Sequence variants of a minibinder against a ParE-like toxin

The target is a ParE-like toxin domain-containing protein from a bacterial type II toxin-antitoxin system.

Target sequence: MKAPENPVQVVQERQFRVAYKKLHPHQKSAVNQAIRDLVENPLAGKEKAGDLRGIFVHKFSCAGTEYLLAYLWDPQTRVLLALGVHENFYRDLKR

Starting binder sequence: MTLREKIELLYELFKKGNAKEFMQEIFAEYSVDTVRDGLVKFVEENFSENPTETEGDFQLFAKIQLDRQEEADEYAANQ

Here is the predicted structure of the unmutated complex.
Amino acid sequence: MKAPENPVQVVQERQFRVAYKKLHPHQKSAVNQAIRDLVENPLAGKEKAGDLRGIFVHKFSCAGTEYLLAYLWDPQTRVLLALGVHENFYRDLKR
Amino acid sequence: MTLREKIELLYELFKKGNAKEFMQEIFAEYSVDTVRDGLVKFVEENFSENPTETEGDFQLFAKIQLDRQEEADEYAANQ
Repeated sequence: MKAPENPVQVVQERQFRVAYKKLHPHQKSAVNQAIRDLVENPLAGKEKAGDLRGIFVHKFSCAGTEYLLAYLWDPQTRVLLALGVHENFYRDLKR
Repeated sequence: MTLREKIELLYELFKKGNAKEFMQEIFAEYSVDTVRDGLVKFVEENFSENPTETEGDFQLFAKIQLDRQEEADEYAANQ
């Protein structure tokens, strides 16, 4: 008999993984806390509109810099789509 | 239509919330790498360094669609 509920699974897509890898340790710590927050409460971010319906963006601060973390979710899964600092989060389509 | 004309139409459809189906049509005709190159050029030529929320949202949409299509192509190649 399994436990009353399964752990929430966190999946990291390529853009998130690339951005995360570039971070310094204290930045990774802040992102890890942001991930824990959205695992506990998937509504920690705000849902986008239109063709982005279902995609949420969570804002958080680290050392005075604002970061954006894009994700989607269901009750068992959080999918981390993209990560960046506010000024350039949306700018770069490069691989 | 050229790829650039299709990307211009895609952006107009995105602003109306109707871009997903047309994006799939573009991927049916062009490789992911070709579409990425076209999108990068379109953004460089038409969006500011401080993009509006709509411009930023389009870039997020494009990143997600490109990543998803690339994952799908990799899965198909490994079957």

All structures and binding changes described here are computed predictions, not laboratory measurements.

Owing to A19->S, the complex is predicted to be neither much stronger nor much weaker. Binder A19, in helix 2, hydrogen bonds through its backbone to target D51. Serine keeps that bond and adds its own, but neighbouring binder K20 loses its backbone bond to the same aspartate, so the changes may cancel. The starting design remains the running best.

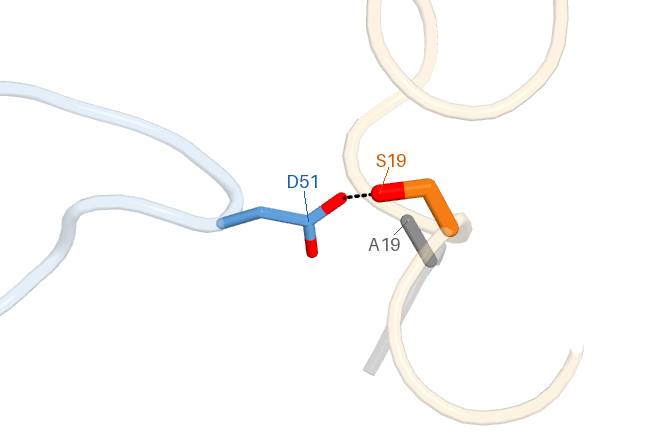
A19->S beside target D51, with the old side chain in gray, the new one in orange and the target in blue. The close-ups each come from a single predicted structure, whose polar contacts are dashed; a bond that most other predictions lack is treated as absent in the text.

The L60->V mutant is expected to bind less avidly than the running best. From helix 4, the binder's leucine reaches target L52, F89 and Y90. Valine holds L52 and F89 but misses Y90, and the salt bridge from binder R68 to target E13 also goes. This hydrophobic patch probably suits leucine's shape better than a side chain branched next to the backbone.

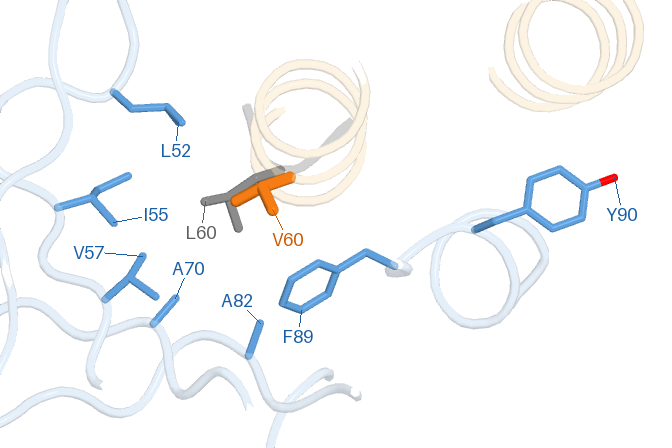
L60->V among target residues including L52, F89 and Y90.

In the computational screen, K63->Q is predicted to strengthen binding. The helix 4 lysine lies against target Q15 and D92 and hydrogen bonds to the D92 backbone. Glutamine retains all this and adds bonds to target Q15 and the L93 backbone, plausibly because its amide can both donate and accept. Binder V43 and E44 also engage target Y90, while binder E49 and R68 release target R91 and E13, respectively. This mutant becomes the running best.

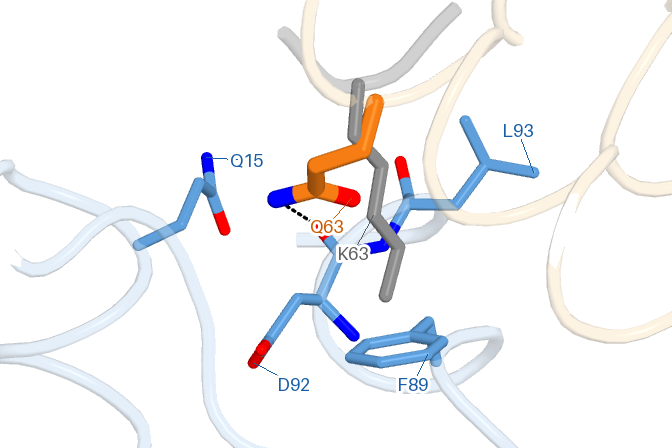
K63->Q with target Q15, F89, D92 and L93.

The modelled affinity of the L60->I mutant, set against the running best, comes out behind. Leucine here touches target L52, A70 and F89, whereas isoleucine touches L52 and V57. Some contacts appear elsewhere, but binder Q63 loses its bond to the target L93 backbone and binder E44 its bond to target Y90. Since isoleucine matches leucine in size but branches like valine, shape seems to matter as well as hydrophobicity.

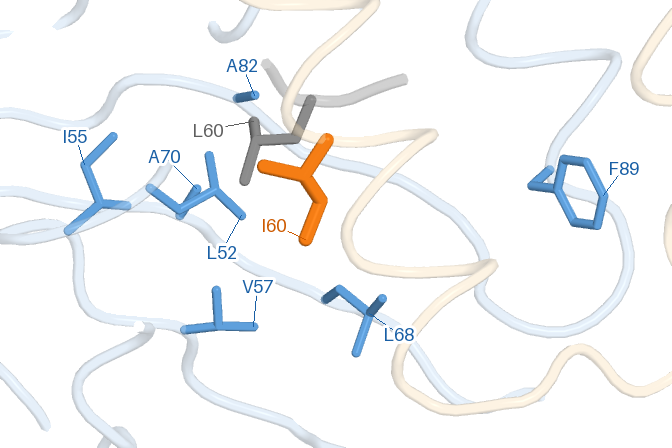
L60->I among target residues including L52, V57, A70 and F89.

Predicted affinity after A19->Y/E74->Y is sharply reduced. Beforehand, the binder's A19 backbone bonds to target D51, while E74 in helix 4 has no consistent partner. The mutant cannot be placed reliably on the target, so there are no new contacts to interpret. A tyrosine at 19 might crowd the target's D51 loop, but neither mutation can be blamed individually.

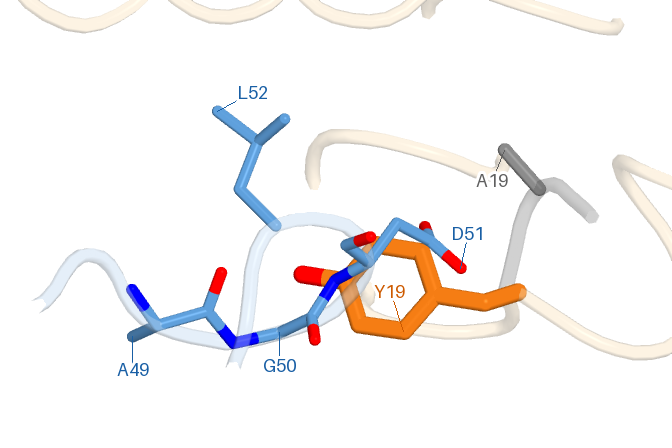
A19->Y laid onto the earlier design's pose, beside target A49, G50, D51 and L52.

With E70->L, the modelled complex stays about as stable as before. The helix 4 glutamate forms salt bridges with target R14 and R95, and leucine finds no lasting contact in their place. Binder Q63 also loses its bond to the target D92 backbone, and binder D67 leaves target Q15. The contacts do not explain why these losses cost so little. The mutation is not carried forward.

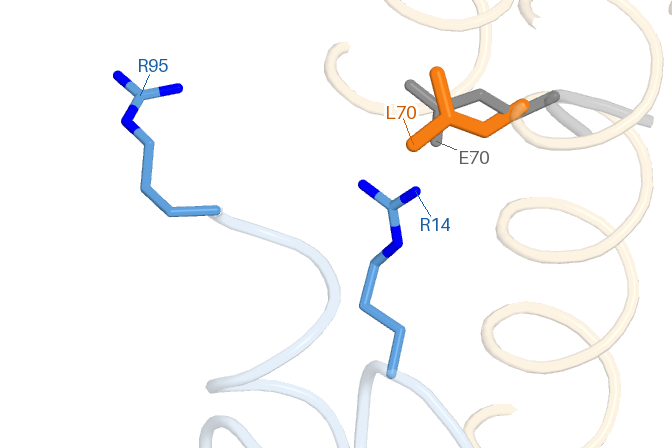
E70->L with target R14 and R95.

The Q59->V/Q63->K mutant is predicted to bind more avidly than the running best, and replaces it. Binder Q59, in helix 4, lies against target F89 and Y90 and bonds to their backbone; valine instead nestles among Y90, R91 and L93. The restored K63 gives up glutamine's bonds to target Q15 and L93, bonding to the F89 and D92 backbone and resting against F89 and L93. Binder V43 shifts from target Y90 to R91, and the backbone of binder F47 and S48 now bonds to R91, although binder K20 and E44 lose hydrogen bonds.

Because position 63 is lysine again, this mutant differs from the start only by Q59->V, so valine accounts for the gain over the start. It probably offers the target's C-terminal loop a better nonpolar seat.

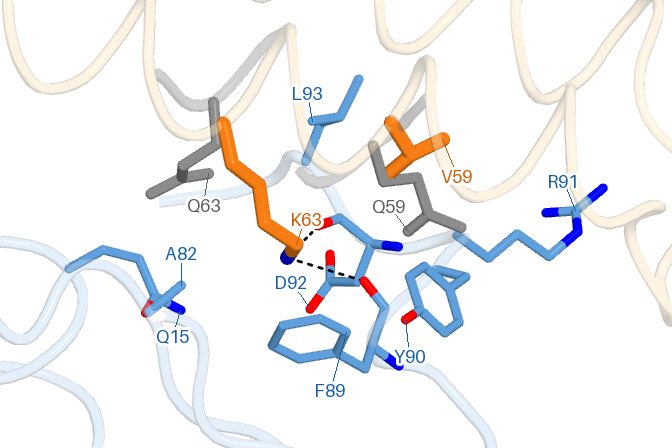
Q59->V/Q63->K with target residues including F89, Y90, R91, D92 and L93.

The computed affinity of the N18->Q mutant comes out about even with the running best. This helix 2 residue bonds to target D51 through its backbone both before and after, which is presumably why an extra methylene matters little. The binder keeps N18.

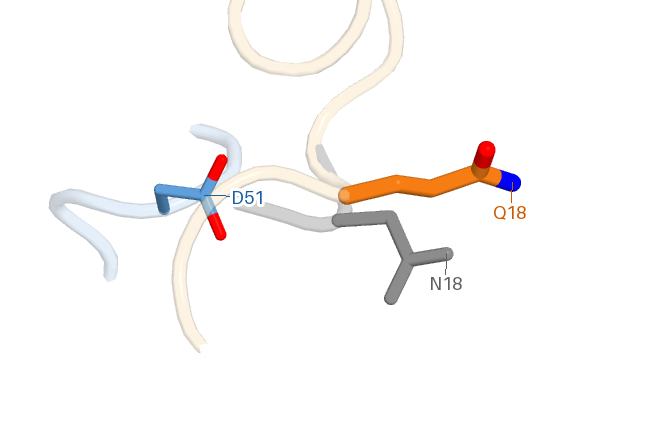
N18->Q beside target D51.

Affinity for the target after R36->K is predicted to fall. Binder R36, in helix 3, bonds to the target L93 backbone and lies along R95 despite their shared charge. Lysine keeps only the unfavorable proximity to R95. The salt bridge from binder D33 to R95 goes too, as do the contacts of binder V43 and F47 with target R91. Arginine's flat guanidinium group seems to hold this tail in a way that charge alone cannot.

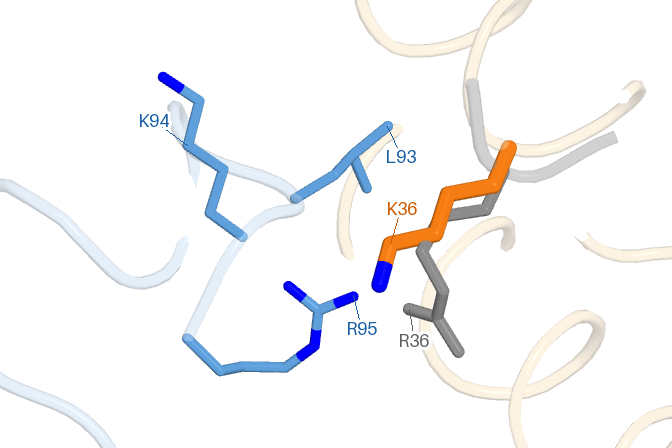
R36->K with target L93, K94 and R95.

With P51->V, the complex is predicted to hold much as before. The proline, in the binder loop before helix 4, touches target Y90, and valine touches R91 instead. This looks like an even trade between adjacent residues, and proline stays.

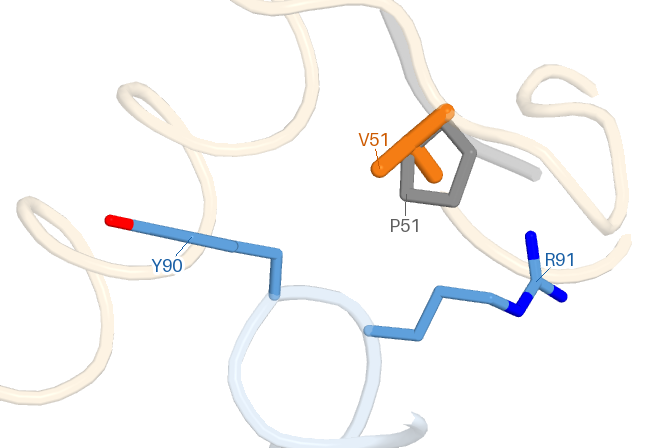
P51->V with target Y90 and R91.

The E74->D mutant is expected to bind about as well as the running best, and is not adopted. In the present background binder E74 forms a salt bridge with target R14, and aspartate preserves it. The long, flexible arginine can probably accommodate either acid.

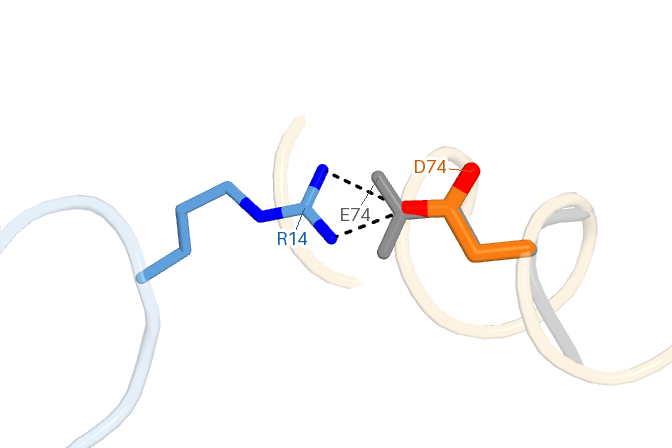
E74->D beside target R14.

In the screen, D57->W is predicted to weaken binding greatly. The helix 4 aspartate pairs with target K48 and touches L52. Tryptophan spreads across target K48, L52, V57 and F89, but the salt bridge is gone, and binder V43, F47 and S48 all lose target R91. The added hydrophobic surface apparently cannot repay a lost charge pair and a disturbed hold on the target's tail.

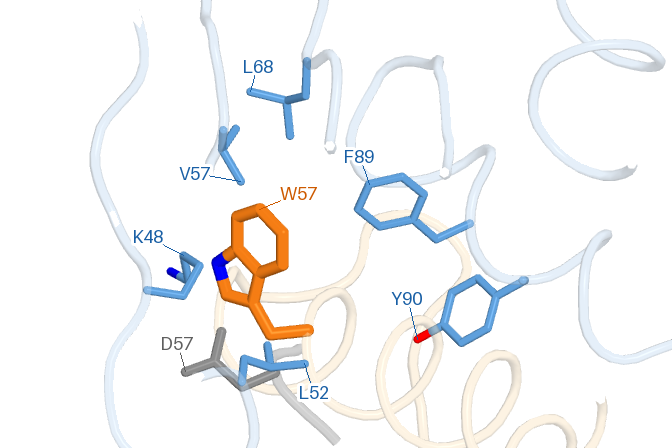
D57->W among target residues including K48, L52, V57 and F89.

Set against the running best, the predicted affinity of the F61->K mutant falls behind. The helix 4 phenylalanine covers target D51 and L52, while lysine reaches only L52. Binder N18 and K20 also lose contacts with D51, and binder V43 with target R91. The ring likely helps seat the D51 loop against helix 2, a job for which a flexible, charged chain is poorly suited.

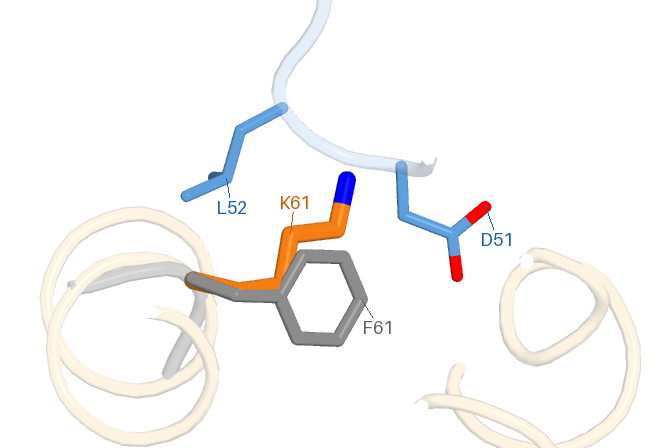
F61->K with target D51 and L52.

Computed affinity after D67->R is reduced. Binder D67, in helix 4, sits against target R14 and Q15 and bonds to their backbone, though it is close to the similarly charged E13. Arginine removes that repulsion but only grazes Q15, and binder V40, V43 and P51 lose contacts along the target's tail. It is probably too long for a site so near the target backbone.

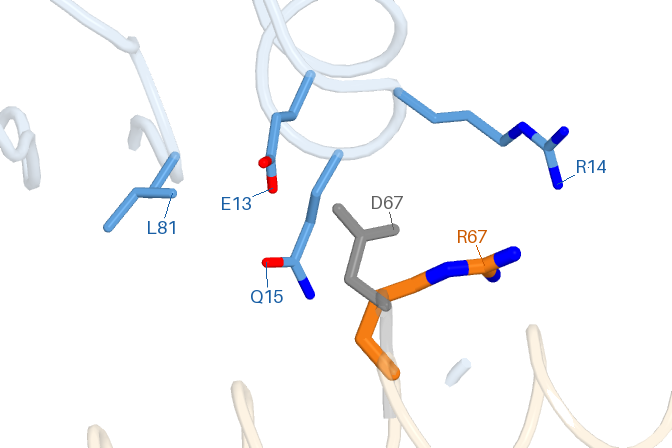
D67->R with target E13, R14, Q15 and L81.

Owing to F14->W/N18->E, the modelled complex weakens. Tryptophan in binder helix 1 touches target D51 and L52 just as phenylalanine does, and binder residue 18 keeps its backbone bond to D51, so the contacts offer no explanation. Extra bulk or a new negative charge near D51 could be responsible, but neither is tested alone.

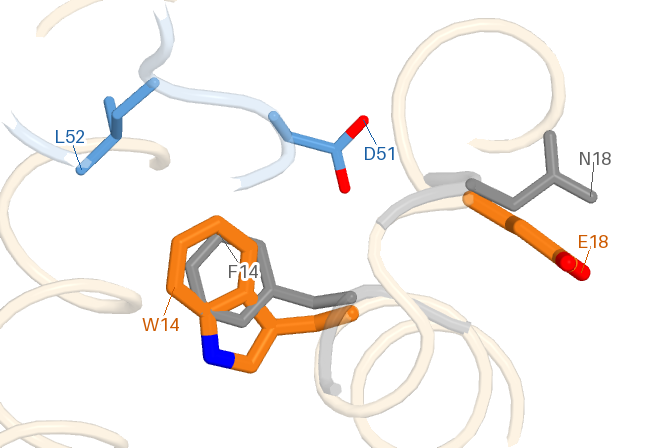
F14->W/N18->E with target D51 and L52.

The R36->D mutant is predicted to bind far less avidly than the running best. An acid might seem a natural partner for target R95, but aspartate only brushes L93, losing arginine's bond to that backbone and its contact with R95. As with lysine, binder D33 releases R95, and binder V43 and F47 release target R91. Both substitutions suggest that reach and hydrogen bonding geometry outweigh simple charge matching here.

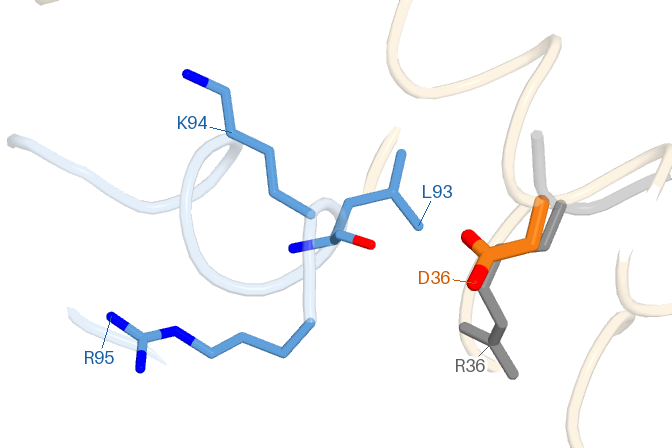
R36->D with target L93, K94 and R95.

In the computational screen, D67->S is predicted to strengthen binding, and it is carried forward. Serine gives up aspartate's contacts with target R14 but still touches Q15 and bonds to its backbone, without placing a negative charge beside E13. Arginine also removes that charge yet fares worse, so the benefit probably comes from relieving repulsion while remaining small enough to keep the hydrogen bond.

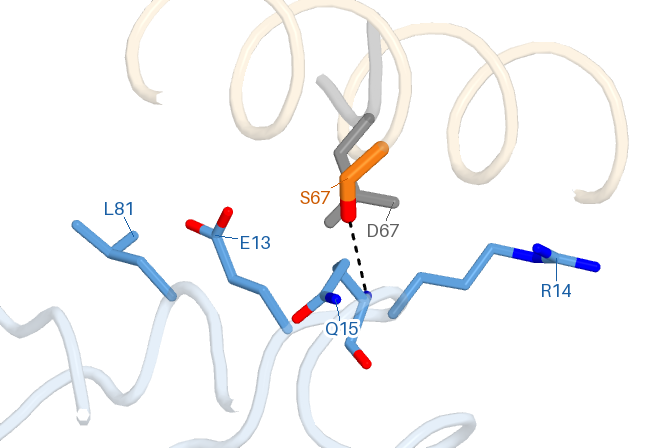
D67->S with target E13, R14, Q15 and L81.

The best design overall is the starting binder with Q59->V/D67->S. It ranks far above the start in predicted binding, and its interface is modelled with confidence.

Final binder sequence: MTLREKIELLYELFKKGNAKEFMQEIFAEYSVDTVRDGLVKFVEENFSENPTETEGDFVLFAKIQLSRQEEADEYAANQ

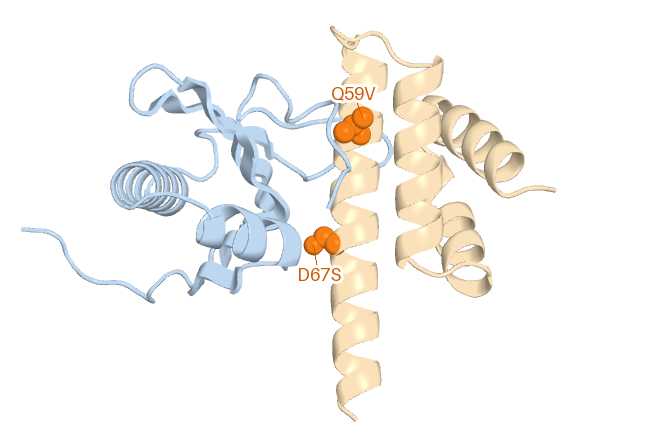
The whole final complex, with the target in pale blue, the binder in pale orange and the side chains from Q59->V/D67->S as orange spheres.

The predictions favor a binder whose helix 4 presents a closely fitted hydrophobic centre: valine at 59 against target Y90, R91 and L93, leucine at 60 against L52, F89 and Y90, and phenylalanine at 61 over D51 and L52. Around it they favor aspartate at 57 for target K48, arginine at 36 for the L93 backbone and R95, and a small, neutral hydrogen bonding residue at 67 for Q15. Binder position 63 suits a long polar side chain that reaches the target backbone; glutamine outranks lysine alongside Q59 but is untested with V59.

Binder positions 18, 19, 51, 70 and 74 each tolerate the single substitution tried, without clear gain. The predictions argue against beta branching at 60, lysine at 61, bulky residues at 57 or 67, and replacing R36, as well as the pairs A19->Y/E74->Y and F14->W/N18->E. Many of the lower-ranked mutants also lose contacts with target R91, which suggests preserving the hold that binder V43, F47 and S48 have on it.